The target is a DUF4365 domain-containing protein from Pseudomonadota.

Target sequence: MDALLADSDTKEAYSIAYVCAVAASAGYAVATRHHDRDSIDLTIEAGESMRLKIDIQIKATVNLDGDGTTFRYALKQKNYDDLRIETQTPRILVVLHLPPEKEHWLTILDQELTLRNCAYWVCLTGLPVNDNQTSTTIDVPASNSFNTESLIELMRKSRSGRIS

Starting minibinder, 72 residues: DDDDERGRMEMTFRFRFKDKDGEEVERYFKMTFPARRDSRAAAAEQLKEAIAALLRLFLKANGKFDFEFEIS

Predicted complex (target, then binder):
């Protein structure tokens, strides 16, 4: 059972902090929107003259199953149906993998703050419509780390209007 | 945009709280990141608010309510 139930407010705050830290390290601003308790809509914005934007939906989970190359994540059908649609502003899903123990999510030392574990991104644009009622399982590549370097690359690709 | 590569923004996060034994603990950390002129203030403010919110939840979950938090 993942972020929907016991700790949704804490997972929400953690997810926002994680994305804000990555965005700030890359020099981008974040605009936040709270649609429901199990997900966060964020927009990462660059440069006034370019007005580059990427829209992000974030899911936080302690359960992220994979085979070392690809994670499989059961995405709520509404989110799949929304994220598969091509839009002028590119959209990605970010899945934040949390340790099962909440005390390991955040570590504070004398001159260090650590947020565990890692986040991964995926673009679902153009994936086929289906008749699922509850969820669609998607593949999230383990190589798609969501970090400072990958965000800079994603924003560069957003200038051309296509993220891969 | 003369600051894209070499401009840095530094924020210092400073907070005090009592640990599980009742001892006062003071911690700080600094973040240094590239500053983009048009996004720098917004990025700093967004991160400040997000970290403060997260720290409040973290400290509350560990039974620590007496904390001071300062960002500069």
């Amino acid at each position: 059972m993942d972020a929907l139930l016991a700790d949704s407010d804490t997972k929400e705050a953690y997810s926002i902090a994680y994305v804000c830290a990555v965005a700030a390290s890359a020099g981008y601003a974040v605009a936040t929107r709270h649609h429901d308790r199990d997900s966060i809509d964020l927009t990462i914005e660059a440069g006034e003259s370019m007005r580059l934007k990427i829209d992000i939906q974030i899911k936080a989970t302690v359960n992220l199953d994979g085979d070392g190359t690809t994670f499989r994540y059961a995405l709520k059908q509404k989110n799949y149906d929304d994220l598969r649609i091509e839009t002028q502003t590119p959209r990605i899903l970010v899945v934040l993998h949390l340790p099962p123990e909440k005390e390991h999510w955040l570590t504070i030392l004398d001159q260090e703050l650590t947020l565990r574990n890692c986040a991964y991104w995926v673009c679902l644009t153009g994936l086929p419509v289906n008749d699922n009622q509850t969820s669609t399982t998607i593949d999230v590549p383990a190589s798609n780390s969501f970090n400072t370097e990958s965000l800079i690359e994603l924003m560069r690709k957003s200038r051309s209007g296509r993220i891969s | 945009d003369d600051d894209d590569e070499r401009g840095r923004m530094e924020m210092t996060f400073r907070f005090r709280f009592k640990d599980k034994d009742g001892e006062e603990v003071e911690r700080y950390f600094k973040m240094t990141f590239p500053a983009r002129r048009d996004s720098r203030a917004a990025a700093a403010e967004q991160l400040k608010e997000a970290i403060a919110a997260l720290l409040r939840l973290f400290l509350k979950a560990n039974g620590k309510f007496d904390f001071e938090f300062e960002i500069s």

The site combines a helical face of the target, rich in small side chains such as A13, A17, C20, A21 and A24, with strands carrying L106, I108 and L113 and a turn at D110 and Q111. The binder presents two strands and a helix to it. All structures and binding effects here are computed rather than measured, and they could be mistaken. Each variant is built on the best design so far, the incumbent, and compared with it.

## Variant 1: F29Y and L47M

With F29Y and L47M, predicted affinity is compromised. In the starting binder, F29 on the second strand lies against the target's Q111, E112 and L113, while L47 on the helix covers the target's C20 and A21. The variant has no reliable pose, so neither the added hydroxyl nor the more flexible methionine can be singled out.

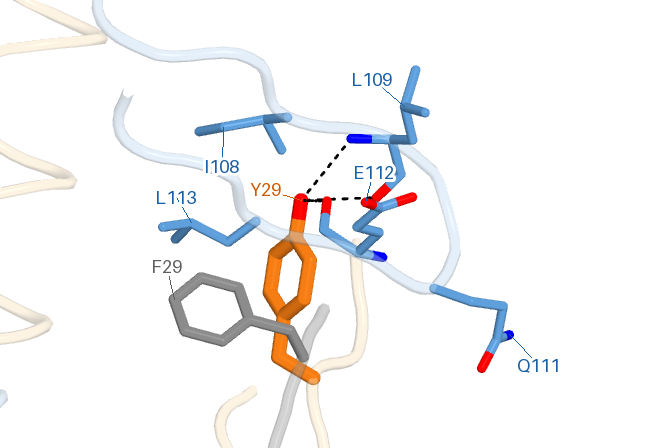
F29Y beside the target's Q111, E112 and L113, with the old side chain gray, the new one orange and target residues blue. Throughout, dashed lines are the polar contacts of just the one model drawn; the discussion ignores those that don't recur across predictions.

## Variant 2: L47Y

L47Y shows a predicted loss in affinity. Leucine fits against the target's C20 and A21, whereas the tyrosine variant cannot be placed with confidence. A large ring with a polar tip is probably too much for this close, nonpolar contact.

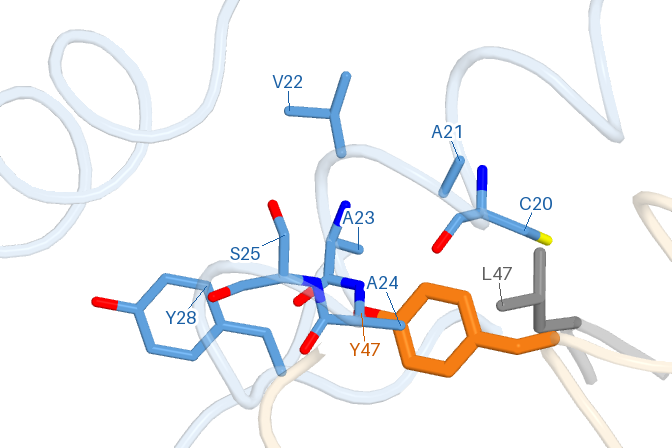
L47Y, laid onto the earlier design's pose, near the target's C20, A21 and A24.

## Variant 3: F29L

F29L is expected to produce looser binding than the incumbent. Leucine keeps the position hydrophobic, yet the pose becomes uncertain. I suspect that phenylalanine's broad, flat ring covers the target's Q111 to L113 stretch in a way a smaller side chain cannot.

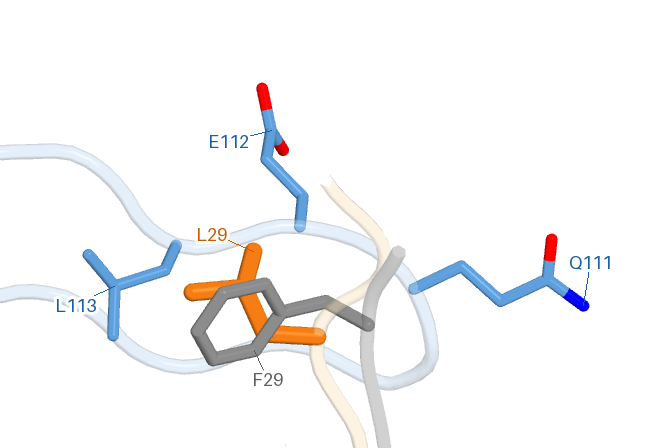
F29L, laid onto the earlier design's pose, with the target's Q111, E112 and L113.

## Variant 4: F29I

Carrying F29I, the binder is impaired in predicted binding, again without a dependable pose. Isoleucine generally suits a strand, so its poor showing suggests that the ring's shape against the target's E112 and L113 matters more than strand preference.

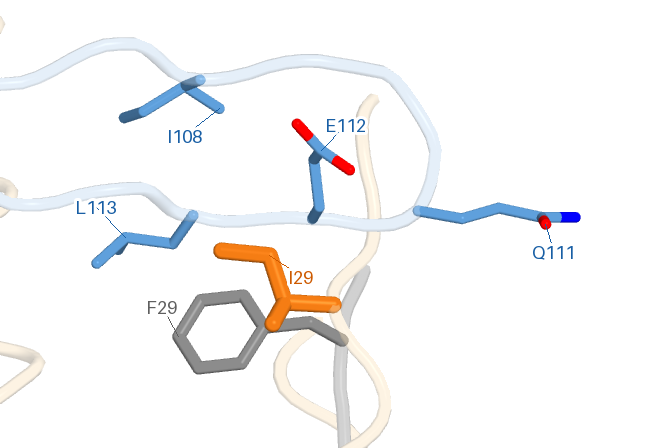
F29I with the target's I108, Q111, E112 and L113.

## Variant 5: I51V

The computed verdict on I51V is that binding worsens. From the binder's helix, I51 reaches the target's L113, which the binder's F29 also touches. Valine is one carbon shorter and may leave that cluster underfilled, though the variant's placement is too uncertain to confirm it.

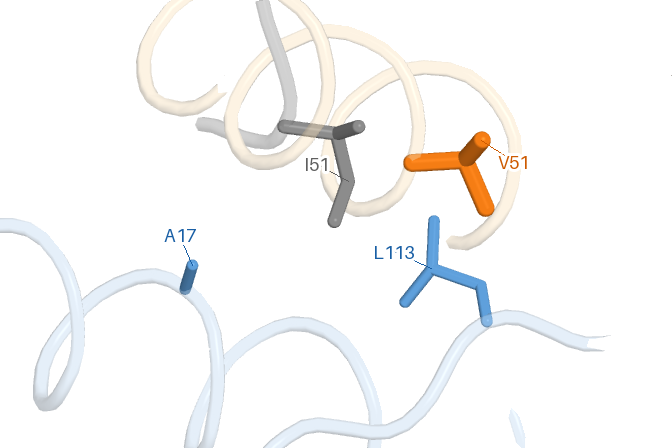
I51V with the target's A17 and L113.

## Variant 6: F33M, P34N and A43I

The predicted effect of F33M, P34N and A43I on binding is favorable, and this becomes the incumbent. On the binder's helix, A43 touches the target's A24; isoleucine extends that contact to G27, Y28 and A29. On the binder's second strand, replacing proline frees a backbone NH, and N34 forms a main-chain hydrogen bond with the target's G27, which P34 only brushes.

There are losses too: M33 only grazes the target's A24 and S25, where F33 sits firmly, and the binder's F29 leaves the target's Q111. The new packing and hydrogen bond plausibly outweigh these, but no mutation is tested alone.

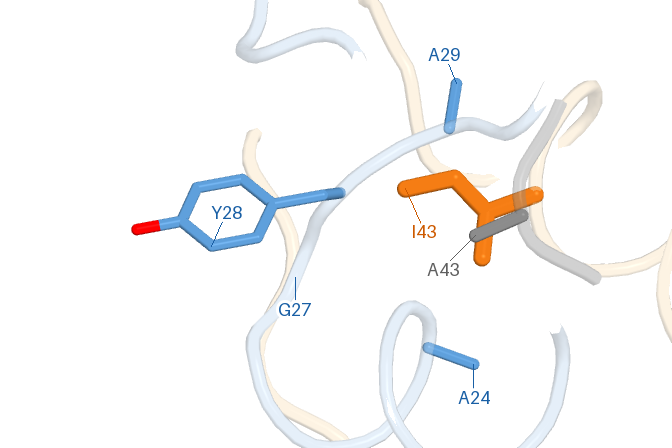
A43I with the target's A24, G27, Y28 and A29.

## Variant 7: L54R

L54R leaves predicted affinity severely compromised. The binder's L54 nestles among the target's Y14, A17 and L106, where its helical face meets a strand. The arginine variant has no trustworthy pose, most likely because burying a charge among these hydrophobic groups is costly.

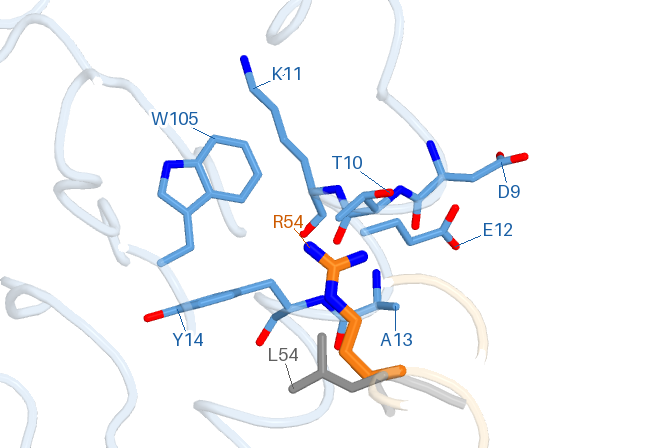
L54R, laid onto the earlier design's pose, near the target's T10, A13, Y14 and W105.

## Variant 8: M31I, L54I and L55A

M31I, L54I and L55A together bring a large predicted loss in affinity. In the incumbent, M31 meets the target's A21, L54 its Y14, A17 and L106, and L55 its I108. The isoleucines branch close to the backbone, and alanine removes most of a side chain. Any of these could spoil the fit, and without a credible pose I cannot separate them.

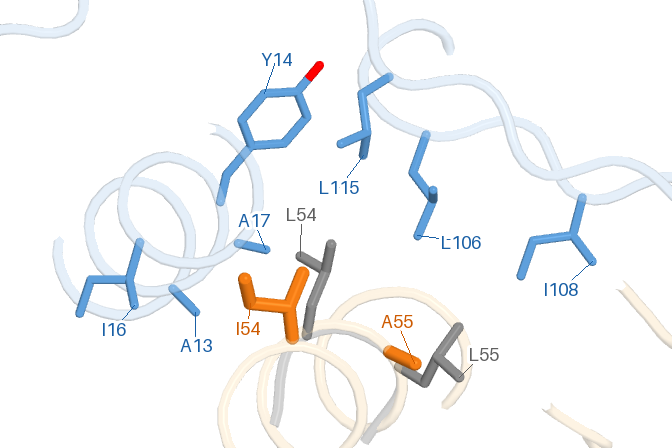
L54I and L55A, laid onto the earlier design's pose, with the target's Y14, A17, L106 and I108.

## Variant 9: R6A, F29L and F58Y

R6A, F29L and F58Y are predicted to produce much looser binding. Alanine cannot make R6's hydrogen bond to the backbone of the target's A26, and tyrosine adds a hydroxyl where F58 rests on the target's L106 and I108. F29L is already unfavorable alone, so the other mutations' share is unclear, and no reliable pose emerges.

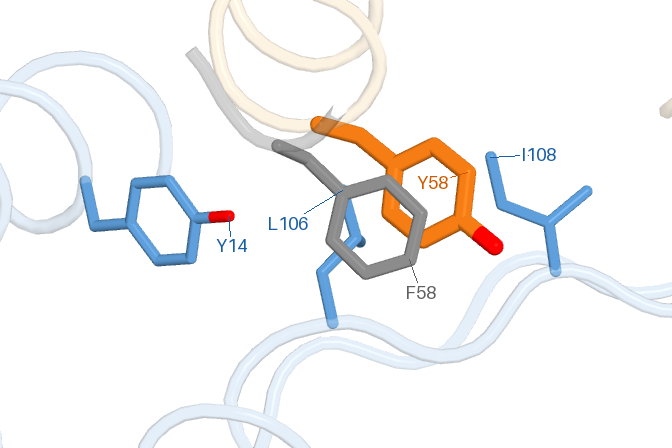
F58Y with the target's Y14, L106 and I108.

## Variant 10: Y28S

Carrying Y28S, the binder is greatly improved in predicted binding, and the mutation is carried forward. In the previous incumbent, Y28 on the second strand concentrates on the target's Q111, with packing, a side-chain hydrogen bond and a main-chain one. S28 gives these up and instead pairs its backbone with the target's D110 and E112.

Because the new bonds run from backbone to backbone, serine's contribution is probably indirect. Removing the bulky ring may let the strand settle more closely along the target.

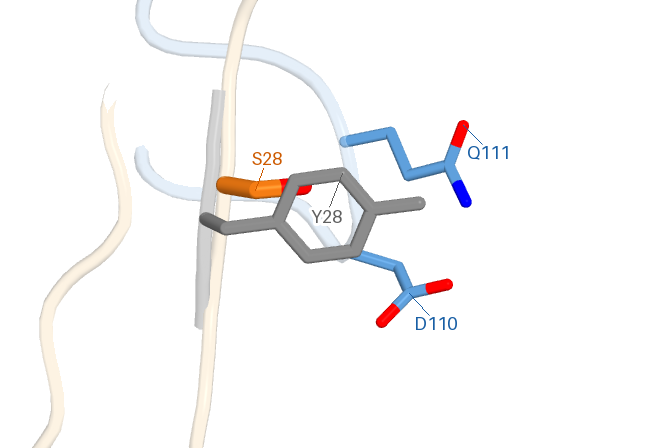
Y28S with the target's D110 and Q111.

## Variant 11: S39M and A53R

For S39M and A53R, the modelled verdict is improved binding, making this the incumbent. Both positions are on the binder's helix, and neither previously holds a lasting contact. M39 now lies against the target's A46 and G47 loop. R53 runs along the target's E12 and A13 and forms a salt bridge with E12, so here arginine has a charged partner.

Elsewhere, the binder's A35 gains the target's G27, while the binder's A50 loses the target's I16. Either mutation, or both, could account for the gain.

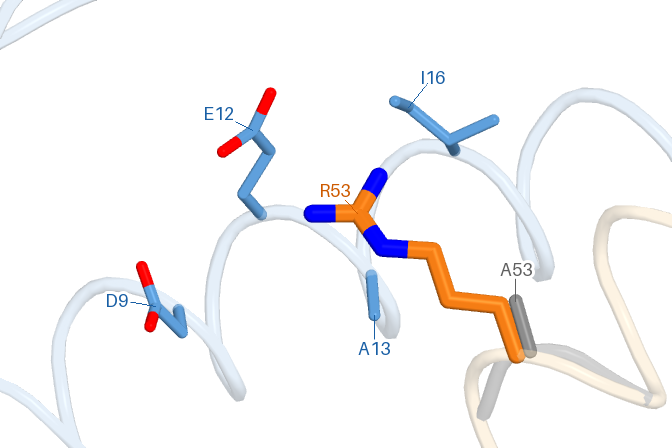
A53R with the target's D9, E12, A13 and I16.

## Variant 12: M31H

The predicted effect of M31H is strongly detrimental. By now the binder's M31 spreads across the target's A21, A24 and S25. Histidine keeps A21 and hydrogen bonds to S25, but no longer packs against A24 or S25. The binder's A35 and L54 also lose the target's G27 and L115 respectively, although its A50 regains I16. A new hydrogen bond apparently cannot replace a pliable, nonpolar cover over this patch.

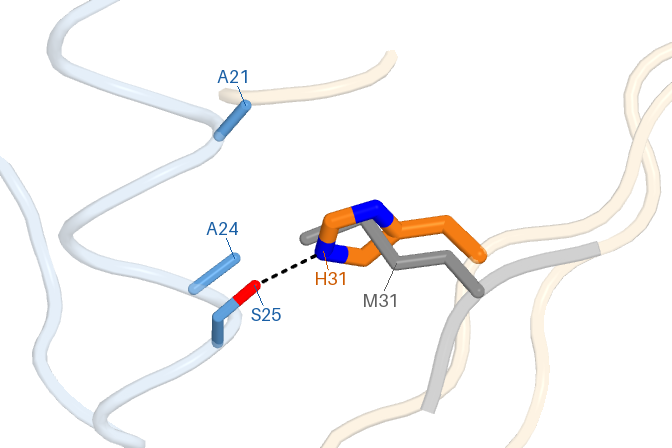
M31H with the target's A21, A24 and S25.

## Variant 13: F29Y and A50V

With F29Y and A50V, expected affinity is heavily compromised. The binder's A50 sits directly against the target's A17 and C20, where valine may crowd the helices, and tyrosine again alters the ring lying on the target's E112 and L113. The pose is unresolved and neither mutation is isolated, so both explanations remain tentative.

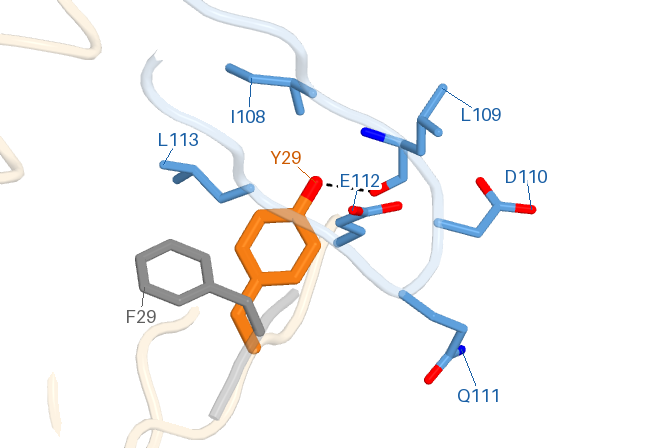
F29Y with the target's I108, Q111, E112 and L113.

## Variant 14: L57W

L57W gives a computed loss in affinity. The binder's L57 rests on the target's D9, whereas tryptophan merely skims T10, and the binder's L54 loses the target's A13. The larger ring seems to find no place to settle and may disturb the neighboring helical turn.

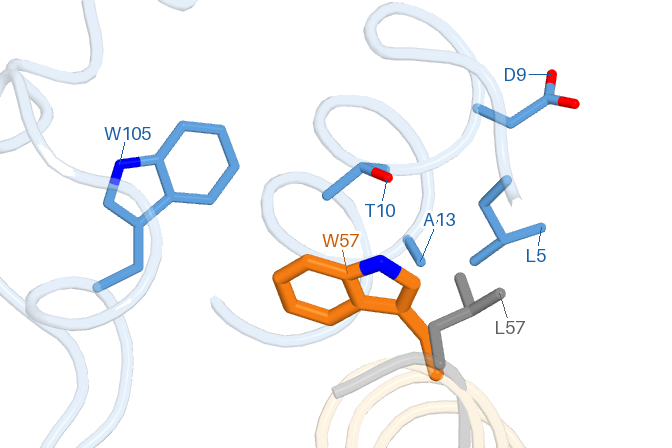
L57W with the target's D9, T10, A13 and W105.

## Variant 15: F58M

F58M is modelled to produce looser binding than the incumbent. Phenylalanine spans the target's L106 and I108; methionine keeps L106 but trades I108 for T10, K102 and W105. Meanwhile, the binder's S28 loses its backbone bond to the target's E112, and its Q46 and L54 lose C20 and L106 respectively. The rigid ring may therefore help seat the whole binder.

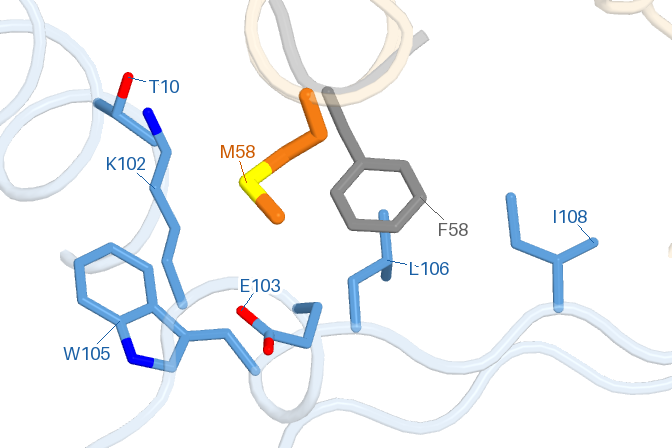
F58M with the target's T10, K102, W105, L106 and I108.

## Variant 16: T32K and I51L

Carrying T32K and I51L, the binder is essentially unchanged in predicted binding, and the incumbent stays. Binder position 32 hardly touches the target's S25 with either side chain. L51 has only glancing contact with the target's A17 and L113, where I51 packs against L113, and the binder's L54 loses the target's L115. Given the earlier valine result, size may matter more than branching at position 51, although T32K could mask a cost.

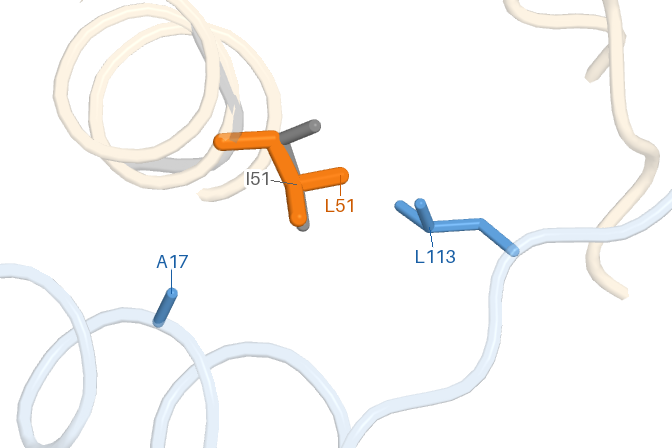
I51L with the target's A17 and L113.

## What the target wants

The best design is variant 11, carrying Y28S, F33M, P34N, S39M, A43I and A53R. It is predicted to bind far better than the start, with a confidently modelled interface.

Final sequence: DDDDERGRMEMTFRFRFKDKDGEEVERSFKMTMNARRDMRAAIAEQLKEAIARLLRLFLKANGKFDFEFEIS

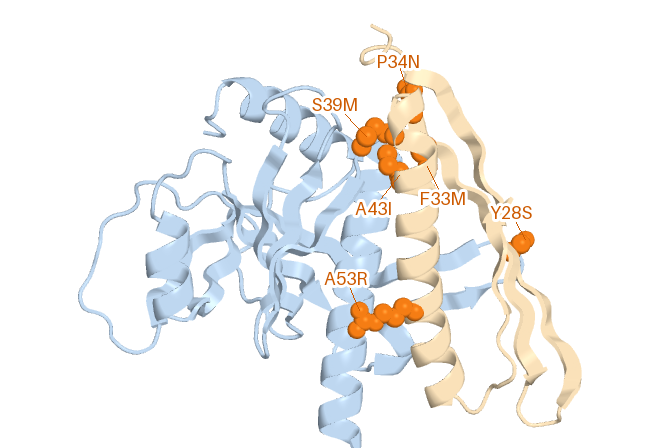
The final complex, with the target pale blue, the binder pale orange and side chains that differ from the start as orange spheres.

The predictions favor a closely fitted hydrophobic center. On the binder's strand, that means phenylalanine at 29 against the target's E112 and L113, and methionine at 31 over its A21, A24 and S25. On the binder's helix, they favor leucine at 47, isoleucine or perhaps leucine at 51, leucine at 54 and 57, and phenylalanine at 58 over the target's L106 and I108. Binder A50 and L55 also sit in the interface, though their replacements are only tested alongside other mutations.

Around that center, the clearest predicted gain comes from a small serine at binder position 28, whose backbone pairs with the target's D110 and E112. Longer nonpolar side chains at binder positions 39 and 43, and an arginine at 53 facing the target's E12, belong to favored combinations.

The predictions argue against charge at binder position 54, a polar ring at 31, bulky aromatics at 47 or 57, a shorter side chain at 51, and aliphatic substitutes for the rings at 29 and 58.